Researcher: The target is TsaB, a tRNA threonylcarbamoyladenosine biosynthesis protein from Halothiobacillus.

Target sequence: MNILFIDSATEACTAAIWTDGTVLSTFELAPRAHTHRLLPMAEELLSEAGIDYNQLDLIAYGRGPGSFTGVRIATACAQGMALGLDIPVLGISSLATLAQALREQALQAGGGIIHAALDARMGEIYYGRFLVDKARGVTPLGEERVISPELILSEFAIHSENTESQFATGSGFARYPALISANSWRNTSPDAFPDARFAIELAAATPESQWQDPAEAAPIYLRDNVAQVKGAAPVTG

Starting nanobody: QVQLVESGGGLVQAGGSLRLSCAASGFTVSSYDMAWYRQAPGKEREWVAAIYFVGGRTKYADSVKGRFTISRDNAKNTVYLQMNSLKPEDTAVYYCYVYLFVDYWGQGTQVTVSA

This is the structural model for those sequences.
Amino acid sequence: MNILFIDSATEACTAAIWTDGTVLSTFELAPRAHTHRLLPMAEELLSEAGIDYNQLDLIAYGRGPGSFTGVRIATACAQGMALGLDIPVLGISSLATLAQALREQALQAGGGIIHAALDARMGEIYYGRFLVDKARGVTPLGEERVISPELILSEFAIHSENTESQFATGSGFARYPALISANSWRNTSPDAFPDARFAIELAAATPESQWQDPAEAAPIYLRDNVAQVKGAAPVTG
Amino acid sequence: QVQLVESGGGLVQAGGSLRLSCAASGFTVSSYDMAWYRQAPGKEREWVAAIYFVGGRTKYADSVKGRFTISRDNAKNTVYLQMNSLKPEDTAVYYCYVYLFVDYWGQGTQVTVSA
């Protein structure tokens, strides 16, 4: 099984290849070069792995959240390659990718909750929580949200009696240090960016039944869901 | 090639109003989240208001909520900040902002509110 992953959702431009359990990856902090670096990175990795495009089974991509411009670039590249090769696509969460980087530490601590946050700008963060999975991955604990750091601080106060180990990762924690101060963390990685070497593990762990037609490749925009919800009717029963 | 050009700043008495404009080029304002930030003398730049591209949903910092309104005119590729009931503490350089691959800022426009 041969998987290519590409991502430009953050300041990092990153790609990886999975070939029967072996991973090759590249990671560059090149924010003004995303449009010009993503496909050459993929080609360099394919050449290094000795794999032709026609040998790929899946094109995975960083579907966000993140820079919407960057997510759309990666999505369009993945869609174009997959259509040309007649193979499926798979979108991988930027927040899940951040959490995956702490999976081994969390397993060594006996499990725990990994809090991933990206600086969403404009006074908000992209935020998600994840449980570790012994089978190579992380599992979402609730929905990914765009939310103010003040509301997240309030959630920490409500759950202050949590006995599980907790981990913090991503630029949302670097931008809002109060989030670090407000909770007891087993470890923190506020300088981390989503890295393809972890995203490709999530792609490889995803069953083929969840792989999608290339026409369905889409970036995620979390601010859409919040904008469309007004005073919902009370739920009865 | 991305460019943001602010205008509409000036001197105004407390209680007065100003309307700031941000003319954008190199991208379409209706396709991206846009914001206003400000920087008062001796202080860090702070977020003031945002308008999201989907549905035109708006958000405001607590210090300006109820007094300032962000809006956009897609035909003119322009974002506005209507500032009412101005206070001396609103005195700052106001910056238009978008995040594409990197943060893009306008040159800034000075707003001075006299007592």

Modeller: All structures and binding effects here are computed, not measured.

Researcher: Is the Arg57Val/Asp103Leu mutant predicted to be the better binder?

Modeller: No, predicted far worse. Arg57 in CDR2 rests against target Val226, and Asp103 in CDR3 forms a salt bridge with target Arg121. The mutant has no reliable pose. Leucine cannot make that bridge, which may contribute.

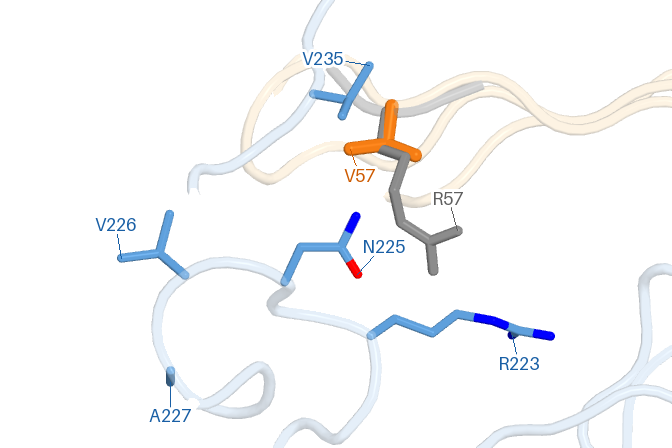
Arg57Val, with the old side chain gray, the new one orange, and target residues including Arg223 and Val226 blue. In every panel, a dashed line is a polar contact in that particular model; some don't hold up in repeat predictions, and the text doesn't count them.

Researcher: What would you expect Ser31Leu/Tyr52Pro to do to binding?

Modeller: Probably weaken it greatly. Ser31 in CDR1 only grazes the target, but Tyr52 in CDR2 hydrogen-bonds to target Glu124 and lies against Arg223. The mutant cannot be placed confidently. Proline lacks tyrosine's hydroxyl and aromatic ring, and may distort the loop.

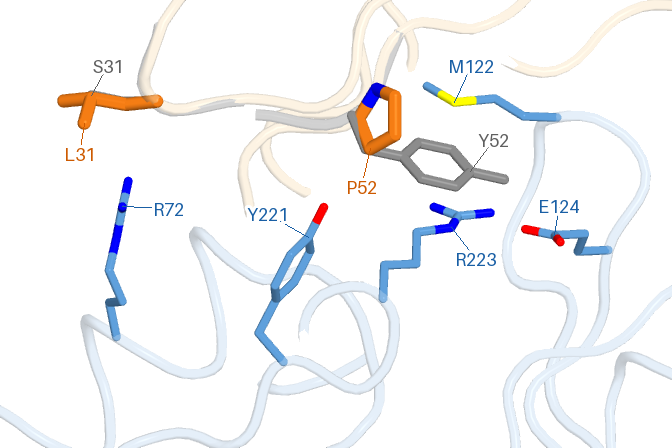
Ser31Leu/Tyr52Pro laid onto the earlier pose, near target Arg72, Glu124 and Arg223.

Researcher: Gly56Ser/Arg57Asn/Tyr99Arg: good idea or bad idea?

Modeller: Good idea; predicted affinity rises, and this becomes the working design. In CDR3, Arg99 keeps tyrosine's contacts with target Ser67 and Arg121 and adds a salt bridge to Glu11, perhaps outweighing repulsion from Arg121. In CDR2, position 56 still has no stable contact, and Asn57 only brushes target Val226. No edit can be credited alone.

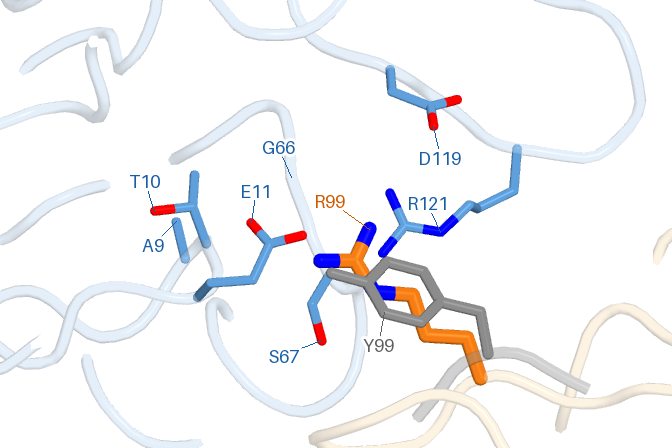
Tyr99Arg among target Glu11, Ser67 and Arg121.

Researcher: Is Ser31Arg/Met34Asn/Val102Ile predicted to improve on that?

Modeller: No, predicted far worse, and the contacts don't explain it. CDR1 positions 31 and 34 stay marginal, while CDR3 position 102 keeps target Arg32 and adds Pro31. Met34 usually faces a nanobody's core, so polar asparagine might unsettle the fold.

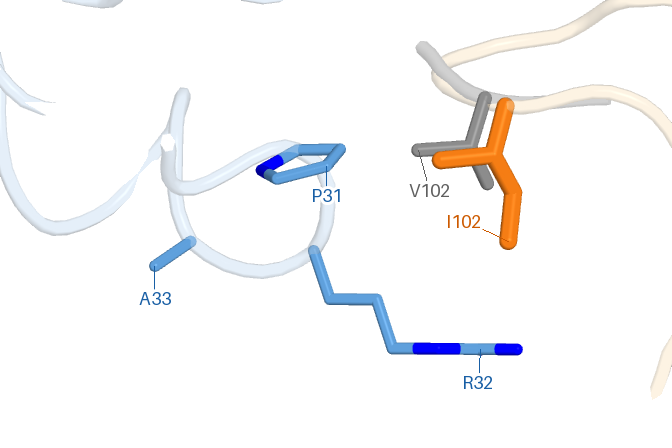
Val102Ile beside target Pro31, Arg32 and Ala33.

Researcher: What should Phe53Asn/Phe101Tyr do to binding, if anything?

Modeller: Probably weaken it. Phe53 in CDR2 sits against target Phe68 and Tyr221, packing that small, polar asparagine largely gives up. In CDR3, Tyr101 loses phenylalanine's contact with target Ile73. The pose shifts, and binder Asp33 and Val54 also let go of target Tyr221.

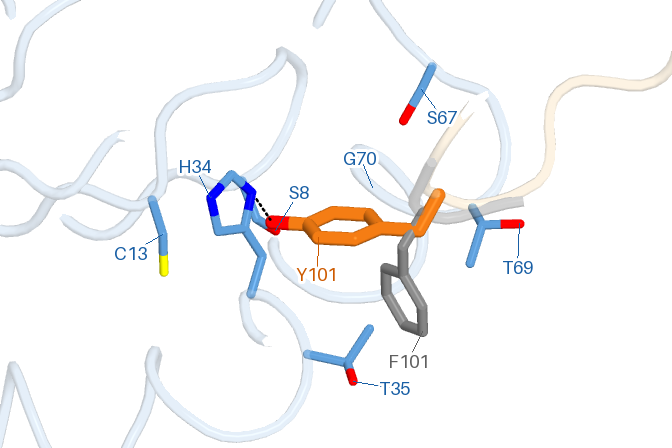
Phe101Tyr near target His34, Thr35, Thr69 and Gly70.

Researcher: Asp33Phe/Asp103Tyr: good or bad for binding?

Modeller: Bad; predicted binding drops sharply, and no dependable pose emerges. Asp33 in CDR1 pairs with target Arg223 and hydrogen-bonds to Tyr221, while binder Asp103 pairs with target Arg121. Neutral rings cannot replace either salt bridge, a likely cause.

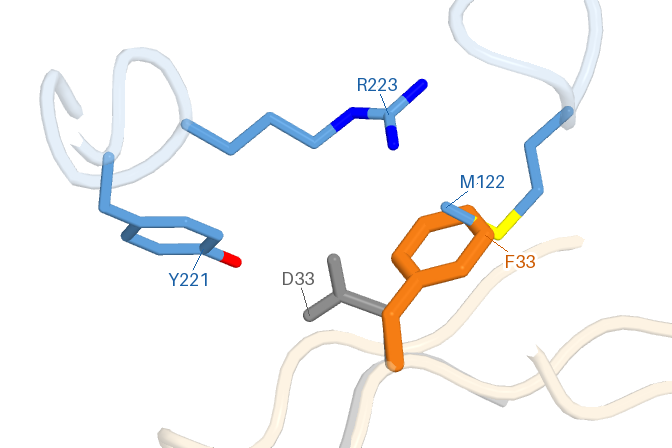
Asp33Phe laid onto the earlier pose, with target Met122, Tyr221 and Arg223.

Researcher: Is Phe53Asp/Leu100Pro predicted to bind better?

Modeller: No, predicted far worse, with its placement uncertain. Aspartate would put a charge where Phe53 meets the target's Phe68 and Tyr221 rings. The backbone of CDR3 Leu100 hydrogen-bonds to target Ser67, which rigid proline, lacking an amide hydrogen, could disrupt.

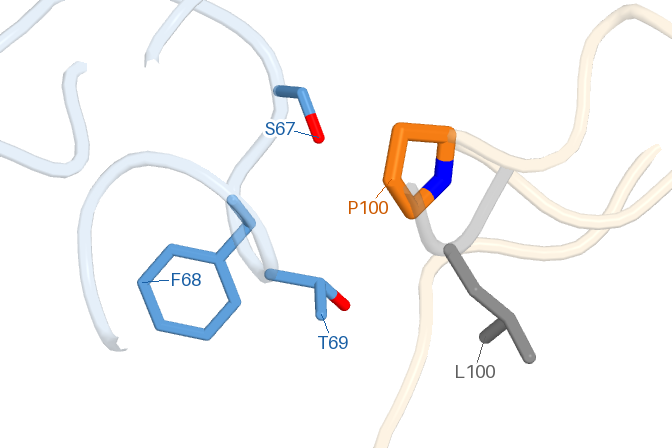
Leu100Pro laid onto the earlier pose, beside target Ser67, Phe68 and Thr69.

Researcher: How would you expect Val54Tyr/Phe101Ile/Val102Gln to affect binding?

Modeller: Probably weaken it severely. In the working design, CDR2 Val54 meets target Tyr221 and Asp224, Phe101 lies along the target helix bearing Thr69 and Ile73, and Val102 touches target Arg32. Tyrosine might crowd position 54, but without a trustworthy pose the cause stays open.

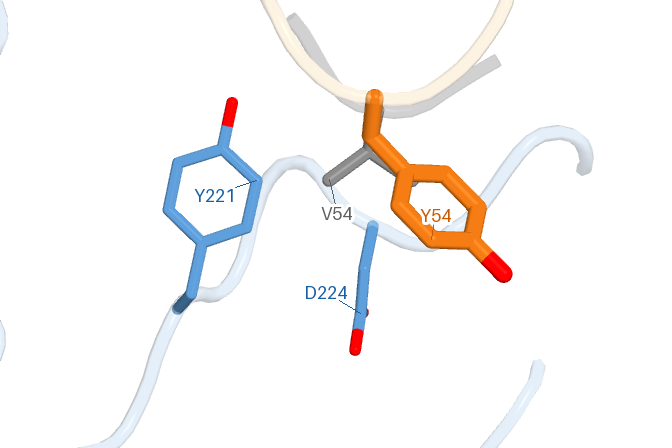
Val54Tyr laid onto the earlier pose, by target Tyr221 and Asp224.

Researcher: Is Tyr32Gln/Phe53Leu a good idea or a bad one?

Modeller: A good one; computed affinity rises, and both edits carry forward. In CDR1, Tyr32 only skims target Thr69, whereas glutamine's flexible amide hydrogen-bonds to it. Leu53 keeps the packing against target Phe68 and Tyr221, suggesting that a nonpolar side chain suffices without a ring.

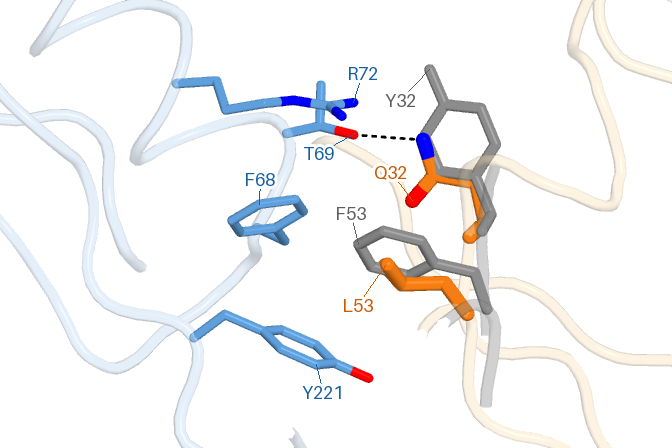
Tyr32Gln/Phe53Leu with target Phe68, Thr69, Arg72 and Tyr221.

Researcher: Is Met34Trp/Ala50Ile/Arg99Tyr predicted to be the stronger binder?

Modeller: No, predicted far worse. Tyr99 gives up the salt bridge to target Glu11. Position 34 still grazes target Met122 and CDR2 position 50 still presses against it, but binder Tyr52 and framework Trp47 lose that contact. The added bulk may spoil the fit around the methionine.

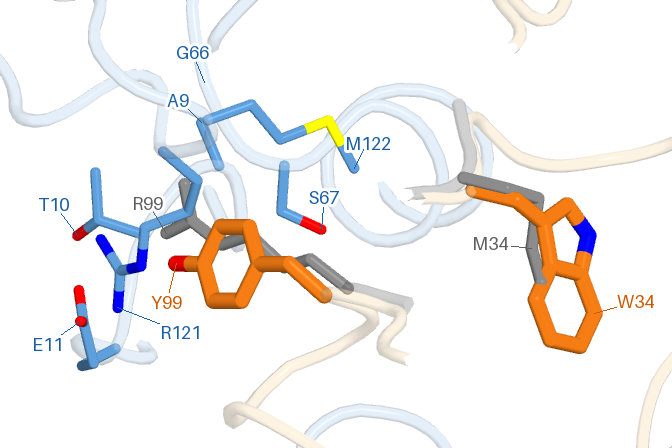
Met34Trp/Arg99Tyr with target Glu11, Arg121 and Met122.

Researcher: What do you expect from Val54Ala/Leu100Phe?

Modeller: Probably much weaker binding. Phe100 keeps leucine's contacts with target Ser67 and Thr69. However, binder positions 33, 53 and 54 all lose target Tyr221. That plausibly explains the drop, though either edit could cause it.

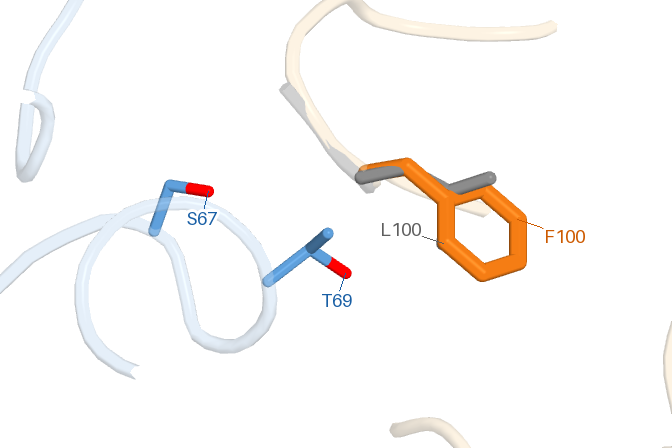
Leu100Phe beside target Ser67 and Thr69.

Researcher: Ser31Gln/Phe101Ile: good idea or bad?

Modeller: Good; modelled affinity rises, making this the working design. Gln31, like serine, hardly reaches target Arg72. Ile101 keeps target His34 and Ile73 but drops Thr35, Thr69 and Gly70, so the contacts don't explain the gain. Evidently isoleucine can be tolerated here, despite its appearance in an earlier losing mutant.

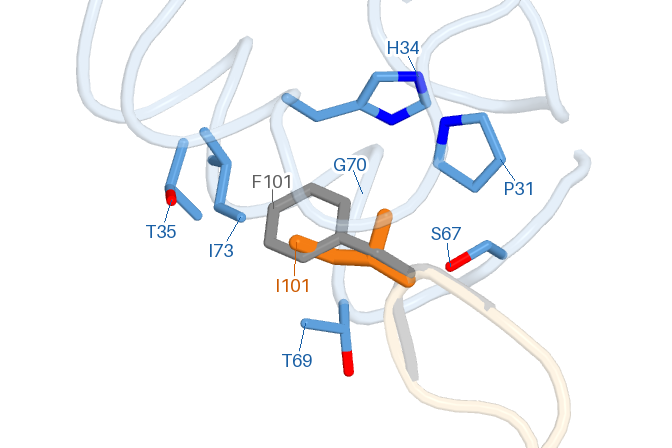
Phe101Ile among target His34, Thr35, Thr69 and Ile73.

Researcher: Is Leu53Phe/Arg99Glu/Ile101Phe predicted to bind more tightly?

Modeller: No, predicted worse. Phe53 loses leucine's packing and backbone hydrogen bond with target Tyr221. Glu99 cannot pair with target Glu11; it hydrogen-bonds to target Ser67, while binder Leu100 loses its own bond there. Phe101 touches more of the target, apparently without compensating.

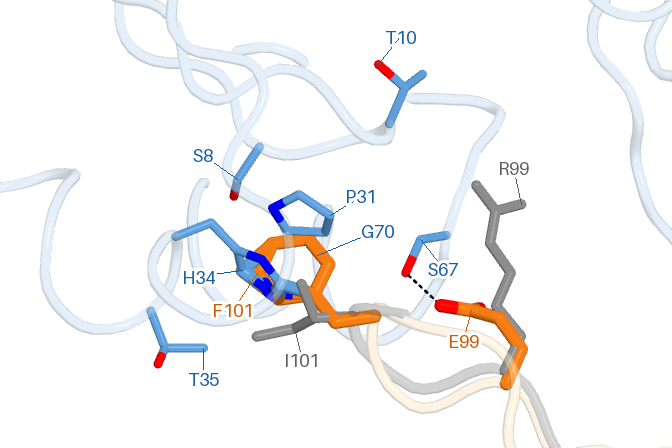
Arg99Glu/Ile101Phe near target Ser8, His34 and Ser67.

Researcher: What would Gln32Asp/Val54Ala/Val102Gly do to binding?

Modeller: Probably strengthen it, so all three join the working design. Asp32 loses the hydrogen bond to target Thr69, and Gly102 gives up packing against target Pro31 and Arg32. Ala54 loses target Asp224 but this time keeps Tyr221. Binder Ile101 gains target Arg32 and Thr69, perhaps because glycine lets CDR3 settle differently.

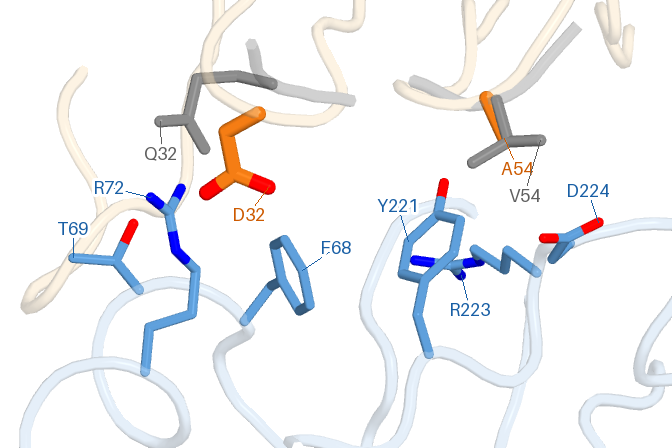
Gln32Asp/Val54Ala with target Phe68, Thr69, Tyr221 and Asp224.

Researcher: Ala54Val/Arg99Glu: good or bad?

Modeller: Neither, really. Predicted binding holds steady, and the working design stays. Either residue at 54 contacts target Tyr221. Arg99, no longer bridging to target Glu11, sits near the like-charged target Arg121. Glutamate turns that into a salt bridge, yet the pair of edits brings no clear gain.

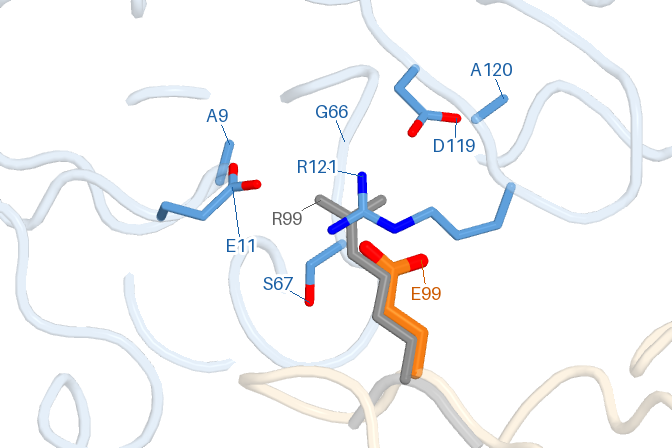
Arg99Glu among target Glu11, Ser67 and Arg121.

Researcher: Which design is best overall?

Modeller: The one carrying Ser31Gln/Tyr32Asp/Phe53Leu/Val54Ala/Gly56Ser/Arg57Asn/Tyr99Arg/Phe101Ile/Val102Gly. It is predicted to be far better than the start, with a confidently modelled interface.

Final sequence: QVQLVESGGGLVQAGGSLRLSCAASGFTVSQDDMAWYRQAPGKEREWVAAIYLAGSNTKYADSVKGRFTISRDNAKNTVYLQMNSLKPEDTAVYYCYVRLIGDYWGQGTQVTVSA

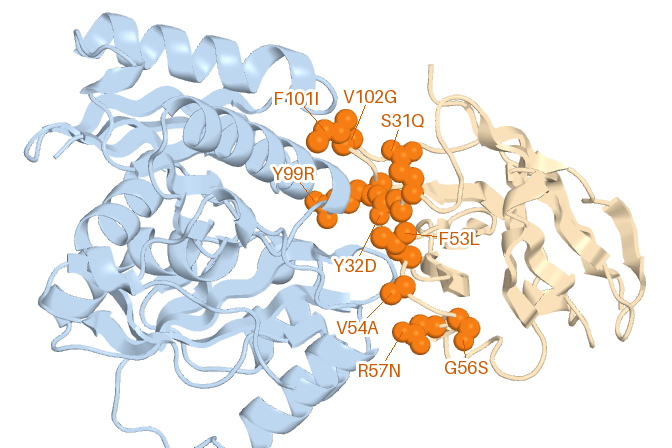
The final complex, with the target pale blue, the binder pale orange and side chains changed from the start as orange spheres.

Researcher: What does this target want from a binder?

Modeller: The predictions favor enclosing target Met122 with small Ala35 and Ala50 and aromatic Trp47, while binder Tyr37 hydrogen-bonds to its backbone. They favor aspartates at binder 33 and 103, facing target Arg223 and Arg121, and Tyr52 bonding to target Glu124.

Contact with target Tyr221 appears important, supported by nonpolar leucine at binder 53 and alanine or valine at 54. In CDR3, the best design keeps Leu100's backbone bond to target Ser67 and sets hydrophobic Ile101 against target His34 and Ile73, with flexible glycine next to it. Position 99 shows no consistent charge preference.

The predictions disfavor proline at binder 52 or 100, polar residues at 53, extra bulk at 50 or 54, and replacing Met34 or either salt-bridging aspartate. Every mutant combines edits, so these single-position preferences remain inferences.